Designing a minibinder against a Sutterella flavodoxin-like protein

The target is a flavodoxin-like fold domain-containing protein from Sutterella sp.

Target sequence: MLSGRYTVEKHFPVRLRASKNDFNDWNLMPQILFVQSTPPTTNTRDEHGTIARKMARKLKEAVRGRGAHVVDRDIATRPPCLVDAYWKDAARRHAAERTAAQKSRLRESDELVDEVLLSDVIVVTCPEYGYGTPAPLNAWLDNLVRPGCTYTVNERNPDVVYGLLHNKKVVVLMSGEDEKQDKAGEAIRKRFSDLGVRNFELVKMKLAPQDDPDIRQQKWDQTQNRILTVAKGIQSRWGRAA

Starting binder: MSIELDIDPGFDTLEEVFLAAVADVLQQGSPDGIEIVDALVEFFREHGVDERWLEVHRRRFEPENEARRALRRRRR

Backbone model:
């Protein structure tokens, strides 16, 4: 049933066409999920976490001023539970066959998946410390790996897996050291790509310990302009008919 | 008197087909959009699409379809 003509319901006289050109041409108020992977703190020792949160605040204010519906998820203060073999067995079982204990074990994951599926854009804050993706963010991502909800298998060839987040934009807001290679950003992109995300944008503010206040201000001004451009791009895709 | 769905070639998943069909419902602006999407949900559920996935996406589109129904009722 991936092409051809089908009678869906005999009650309503309507002709519909499913075309890949119409696939993401929705004129809806955008729903944007903000995933905070750094704790709310005034501790100056966590400069990159503080900057990542400031970047998220700036983007959030910009998209709300343009009519977006914002949902917040704080995974730093309340990290998701780690997945284990029991969780994986429950997730792979057909939903109608799950025991009450298995349903209960998946409840947090269900909530996180619902938030992502309802959203058009997912914004993730991530301080970058040179050693890859923060543990709370990995736990959050692991809880999203749900058969039928965020990926599916090809019926003709079960070895072929399709990600189901293909209609979503991911924005990663990152602050980190001035390094030549962005391993954390590449890892996050890969995790989302495995779930079908094709529209991925990384905004990273790079700081060096020796940057004086004027250089820091210039870098923030550039980052802020980049964030405002991201917000405008979200508006033009979901805020107006093309 | 039926909902007919023409599916162009090139889709990889039934979930993509569903989203494209709903996009067409929204573009047509029918005041019956809620009923049409509900029929699509049942049709795709019967063809193996996950119920959680379908329900979340039904909820995503419901406010827009309800608004269009209200506008149609006010036309004179």
């Amino acid at each position: 049933m991936l092409s051809g003509r089908y009678t869906v319901e005999k009650h309503f006289p309507v002709r519909l066409r499913a075309s890949k050109n119409d696939f993401n041409d929705w004129n809806l108020m955008p729903q944007i999920l903000f995933v905070q992977s750094t704790p709310p703190t005034t501790n100056t020792r966590d400069e990159h976490g503080t900057i990542a949160r400031k970047m998220a605040r700036k983007l959030k204010e910009a998209v709300r001023g343009r009519g977006a519906h914002v949902v917040d998820r704080d995974i730093a203060t309340r990290p998701p539970c780690l997945v284990d073999a029991y969780w994986k067995d429950a997730a792979r079982r057909h939903a109608a066959e799950r025991t009450a204990a298995q349903k209960s074990r998946l409840r947090e994951s269900d909530e996180l998946v619902d938030e992502v599926l309802l959203s058009d854009v997912i914004v993730v804050t991530c301080p970058e410390y040179g050693y890859g993706t923060p543990a709370p963010l990995n736990a959050w991502l692991d809880n999203l790996v749900r058969p039928g909800c965020t990926y599916t298998v090809n019926e003709r060839n079960p070895d072929v897996v399709y990600g189901l987040l293909h209609n979503k934009k991911v924005v990663v807001l990152m602050s980190g050291e001035d390094e030549k290679q962005d391993k954390a950003g590449e890892a996050i992109r890969k995790r989302f790509s495995d779930l079908g995300v094709r529209n991925f944008e990384l905004v990273k503010m790079k700081l060096a310990p020796q940057d004086d206040p004027d250089i820091r201000q210039q870098k923030w001004d550039q980052t802020q302009n980049r964030i405002l451009t991201v917000a405008k791009g979200i508006q033009s895709r979901w805020g107006r008919a093309a | 008197m039926s909902i007919e769905l023409d599916i162009d070639p090139g889709f990889d998943t039934l979930e993509e087909v569903f989203l494209a069909a709903v996009a067409d419902v929204l573009q047509q602006g029918s005041p019956d959009g809620i009923e049409i999407v509900d029929a699509l949900v049942e049709f795709f559920r019967e063809h193996g699409v996950d119920e959680r996935w379908l329900e979340v996406h039904r909820r995503r589109f419901e406010p827009e379809n309800e608004a269009r129904r209200a506008l149609r009722r006010r036309r004179r």

Every structure and binding effect here is computed rather than measured.

What do the mutations Leu5Tyr and His47Val do to the starting binder? Prediction: the modelled interaction gets much weaker, so the start remains the running best. The binder's Leu5 lies against target Val8 and Leu16 and pairs its backbone with Tyr6, while His47 touches target Met1. The pose shifts and these contacts vanish, with the tyrosine meeting target Tyr162 instead. The ring may be too bulky for the paired strands.

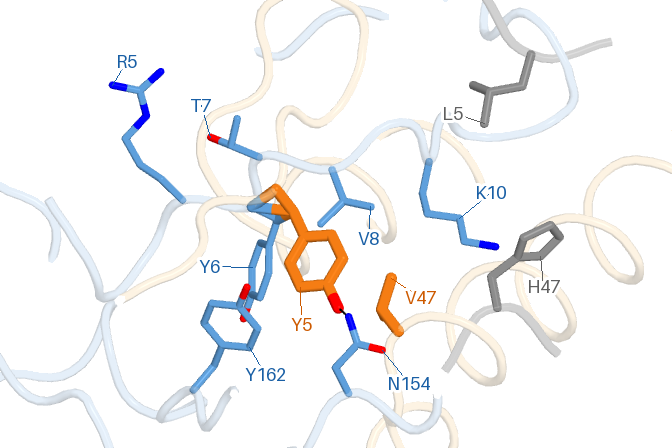
Leu5Tyr and His47Val near target Tyr6, Val8 and Tyr162, with the old binder laid onto the new pose, old side chains gray, new ones orange and target residues blue. The close-ups each come from a single predicted structure, whose polar contacts are dashed; a bond that most other predictions lack is treated as absent in the text.

How does the binder fare with Phe11Asn and Glu16Ile? Prediction: binding weakens sharply, and the design is dropped. Loop residue Phe11 covers target Ala18, Ser19 and Lys20, and Glu16 in the first helix meets target Phe23 and His166. The variant cannot be placed reliably, so either loss could be responsible.

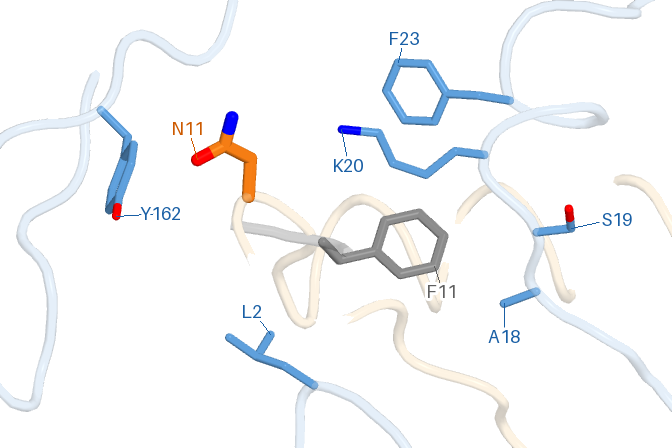
Phe11Asn laid onto the earlier pose, near target Ala18, Ser19 and Lys20.

What about Glu15Phe and Gln27Asp, both in the first helix? Prediction: affinity is far lower, and the start stays. Glu15 rests on target Leu164, and Gln27 grazes target Asp22 and Asp25. An aspartate might repel those acids, but no dependable pose emerges to check this.

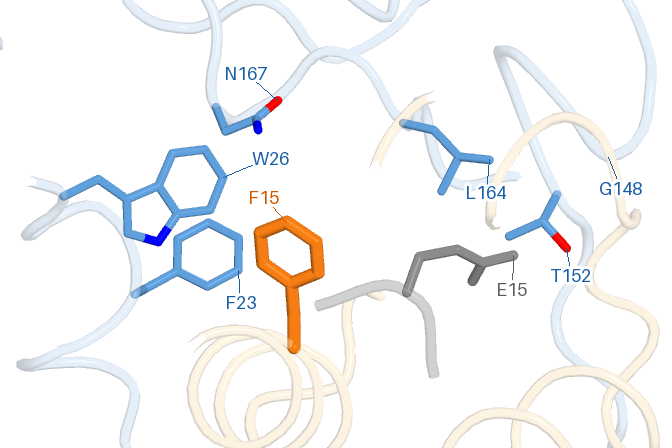
Glu15Phe laid onto the earlier pose, near target Thr152 and Leu164.

What follows from Ser2Gly, Val25Ile and Trp53Leu together? Prediction: the modelled interaction gets stronger, making this the running best. Gly2 gives up target Lys10 but keeps its backbone bond to Val14. Ile25 still meets target Leu16, and Leu53, in the third helix, keeps target Leu117 while losing Cys149. Elsewhere, binder Glu15 gains a hydrogen bond to target Thr152. The contacts do not single out a cause.

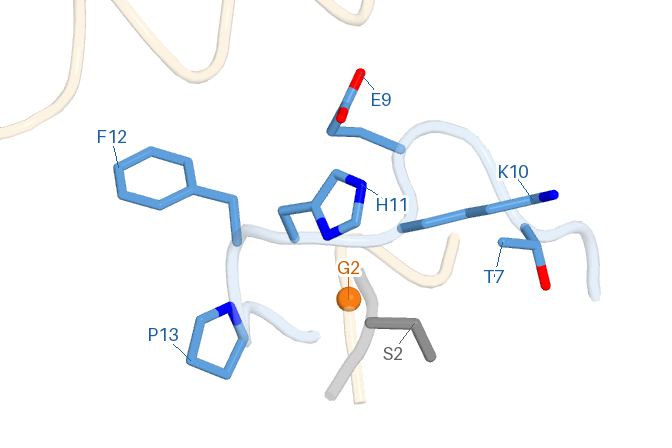
Ser2Gly beside target Lys10, His11 and Phe12.

On that new base, what do Leu14Val, Glu15Tyr and Arg68Leu bring? Prediction: affinity is much lower, and none is kept. The shorter Val14 retains target Met1 but loses Leu2. Tyr15 stays on target Leu164 without the bond to Thr152, and Leu68 settles against target Met29. Poorer fit at the start of the first helix plausibly outweighs that addition.

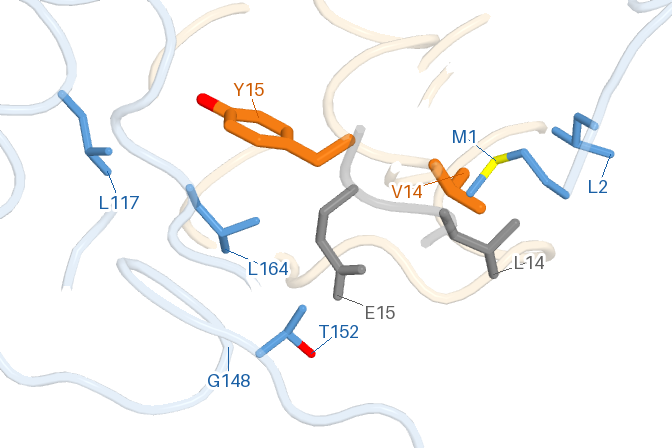
Glu15Tyr and Leu14Val with target Met1, Leu2, Thr152 and Leu164.

Where do Gly10Lys, Glu16Asp and Arg72Gly lead? Prediction: binding weakens, leaving the running best unchanged. Lys10 makes a backbone hydrogen bond to target Lys20, Asp16 bonds to target His166, and Gly72 only brushes the target. However, binder Ile3 loses its pairing with target Glu9, and Asp8 its salt bridge to target Arg17. These more distant losses may cancel the local gains.

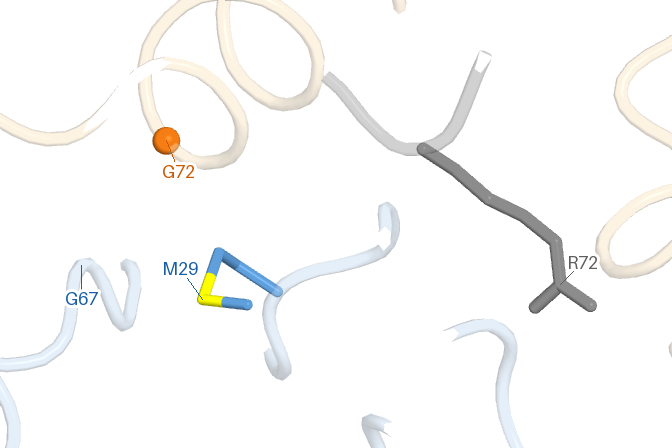
Arg72Gly near target Met29 and Gly67, with the old binder laid onto the new pose.

What happens with Ile7Val and Phe44Trp? Prediction: the modelled interaction gets far weaker, and both are discarded. Strand residue Ile7 nestles among target Leu2, Ser3 and Tyr6, while Phe44 in the second helix touches target Met1. Shrinking one and enlarging the other may spoil the fit around the target's N-terminus, though the resulting pose is too uncertain to tell.

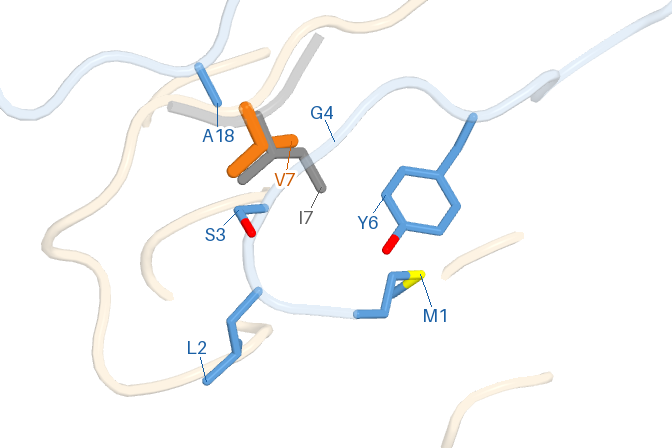
Ile7Val laid onto the earlier pose, among target Leu2, Ser3 and Tyr6.

And Asp8Glu with Arg69Leu? Prediction: affinity is about the same, so the running best stands. In the loop after the strand, Glu8 preserves the salt bridge to target Arg17 and the backbone bond to Ala18, adding a hydrogen bond to Ser19. Leu69 newly touches target Asn27. Either acid seems to serve at position 8.

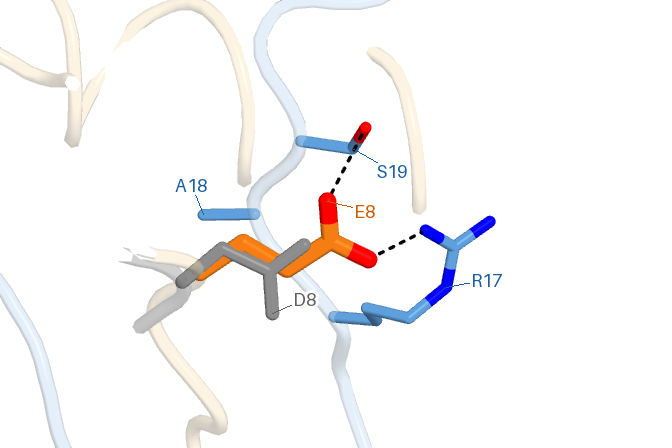
Asp8Glu with target Arg17, Ala18 and Ser19.

How does the third helix respond to Val56Ala and Glu64Gln? Prediction: binding strengthens, and both are carried forward. Val56 touches target Asp114, Leu117 and Leu118, whereas alanine keeps only Leu117. Gln64 reaches target Leu28, where the glutamate had no steady partner. Less bulk and less negative charge may let the helix settle against this partly acidic surface, but the two effects are not separated.

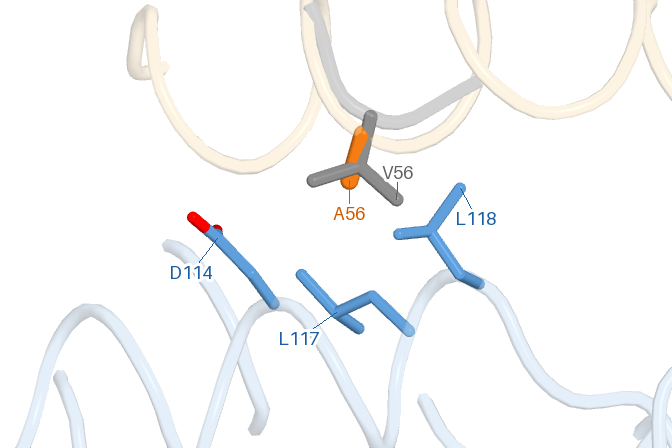
Val56Ala facing target Asp114, Leu117 and Leu118.

In the same helix, what do Leu53Tyr and Pro63Arg do? Prediction: affinity is higher, and this design becomes the running best. Tyr53 retains the leucine's contacts in the current model, target Leu117 and Cys149, and extends to Leu164. Pro63 had no lasting contact, but arginine forms a salt bridge with target Asp120 and hydrogen bonds to Gln31 and the backbones of Met29 and Leu118. Removing proline may also steady the helix. Either mutation could contribute.

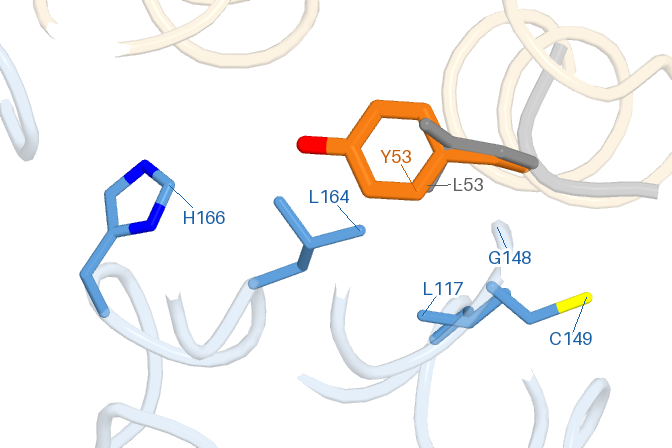
Leu53Tyr with target Leu117, Cys149 and Leu164.

What is the effect of Glu4Ser and Leu26Phe? Prediction: the modelled interaction is essentially unchanged, and neither is adopted. Ser4 loses the contact with target Thr7 yet keeps its backbone bonds to Val14 and Leu16, suggesting that the backbone matters most at this strand position. Phe26, in the first helix, adds target Leu28 to the existing Trp26 contact.

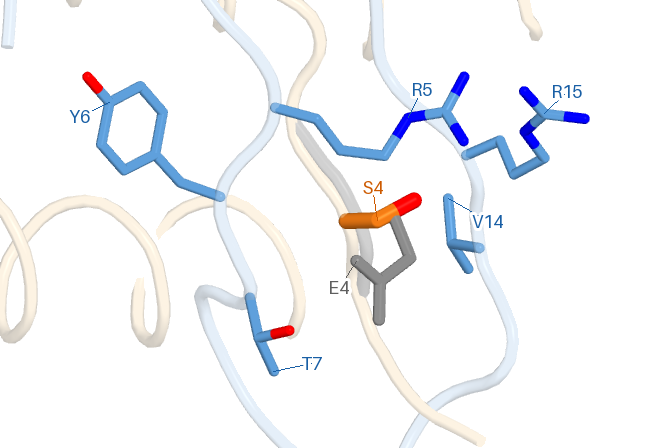
Glu4Ser near target Thr7 and Val14.

What comes of Glu15Asn, Val17Ile and Arg52Tyr? Prediction: affinity is lower, so the running best holds. Asn15 still touches target Leu164, and Ile17 makes firmer contact with target Leu2. In the third helix, Tyr52 adds target Val113 and Leu117 and hydrogen bonds to the backbone, but forfeits the arginine's salt bridges to Asp110 and Asp114. That acidic patch probably prefers a positive charge, although position 15 may also matter.

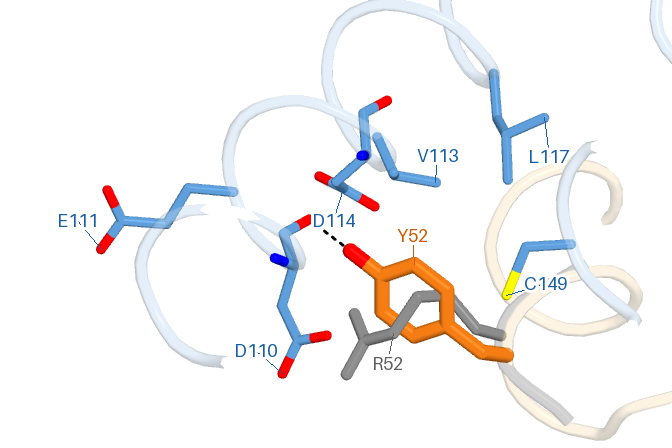
Arg52Tyr with target Asp110, Val113, Asp114 and Leu117.

How do Asp6Tyr and Arg60Glu play out? Prediction: binding weakens greatly, and the design is set aside. Tyr6 keeps the strand's backbone bonds but loses the salt bridges to target Arg5 and Arg15. Arg60 paired with target Asp120 and leaned on Trp26 and Leu118, whereas glutamate loses these contacts and puts like charges together. Lost charge pairing at both sites is the likely explanation.

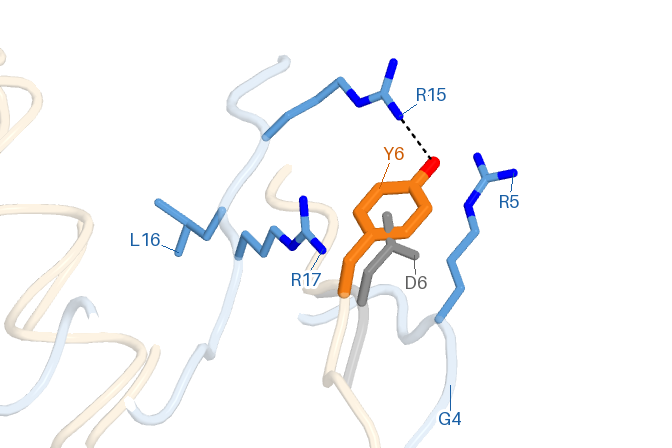
Asp6Tyr with target Arg5 and Arg15.

What about Ala23Gly with Gln27Arg? Prediction: affinity hardly moves, and the running best is retained. Ala23 only skims the target, and glycine makes no steady contact. Arg27 trades a hydrogen bond to target Asp25 for a salt bridge to Asp22, apparently a roughly even exchange.

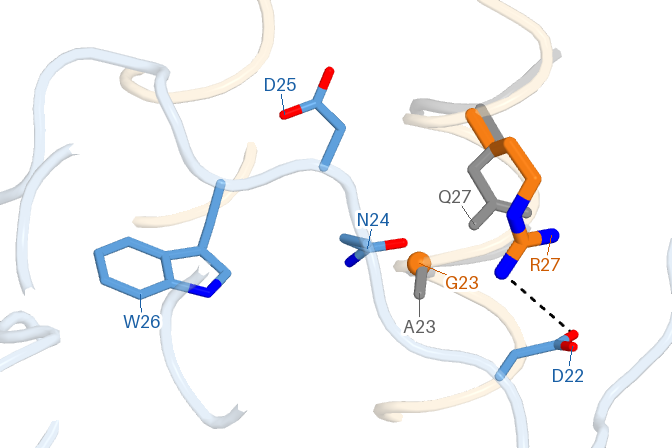
Gln27Arg and Ala23Gly near target Asp22, Asp25 and Trp26.

What do Glu35Leu and Phe43Tyr change in the second helix? Prediction: the modelled interaction stays much the same, and neither is kept. Leu35 meets target Phe12 as the glutamate did, while Tyr43 holds target Met1 and Val8 but loses Tyr6. Both positions appear to tolerate these substitutions.

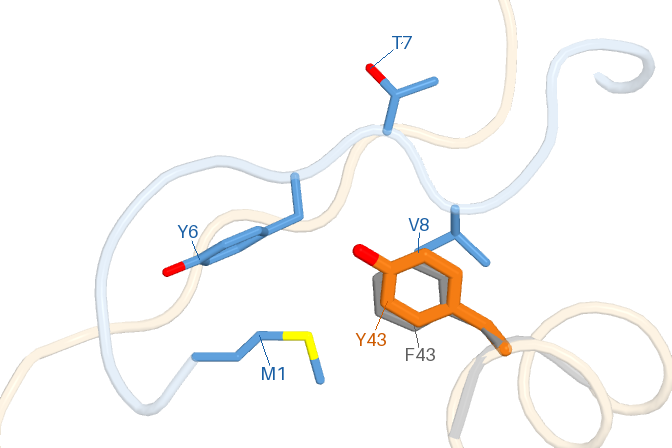
Phe43Tyr with target Met1, Tyr6 and Val8.

The best design overall carries Ser2Gly, Val25Ile, Trp53Tyr (by way of leucine), Val56Ala, Pro63Arg and Glu64Gln. Its interface is modelled with confidence, and its predicted affinity is far higher than the starting binder's.

Final binder: MGIELDIDPGFDTLEEVFLAAVADILQQGSPDGIEIVDALVEFFREHGVDERYLEAHRRRFERQNEARRALRRRRR

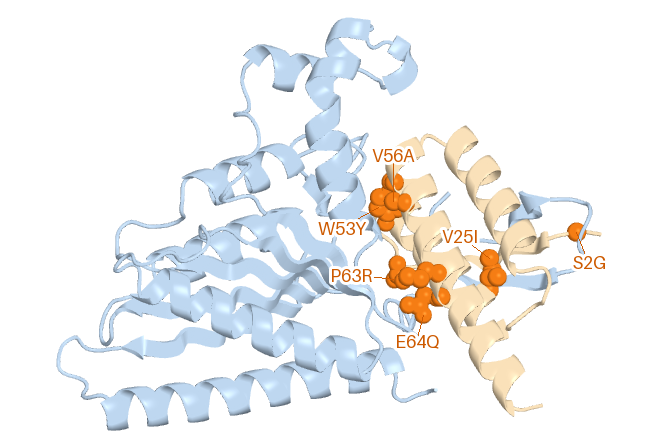
The final complex, with the target pale blue, the binder pale orange and side chains that differ from the start as orange spheres.

What, then, does this target want? The predictions favor a binder strand, residues 3 to 7, that pairs its backbone with target stretches Gly4 to Glu9 and Phe12 to Ala18. Aliphatic Ile3, Leu5 and Ile7 supply the packing, and acids at binder positions 6 and 8 answer target Arg5, Arg15 and Arg17. Beyond the strand, the best design retains hydrophobic Phe11 by target Ala18 and Leu14 by target Met1 and Leu2.

On the third helix, the predictions favor arginine at 52 for target Asp110 and Asp114, and at 60 and 63 for Asp120, along with tyrosine at 53, a small residue at 56 and neutral glutamine at 64. Binder positions 4, 23, 26, 35 and 43 look more forgiving.

The changes to avoid are a bulky ring at 5, smaller side chains at 7, 11 or 14, replacing Glu15 or Glu16, and losing the charge pairs at 6, 52 or 60. Because the mutations came in groups, each of these preferences remains an inference.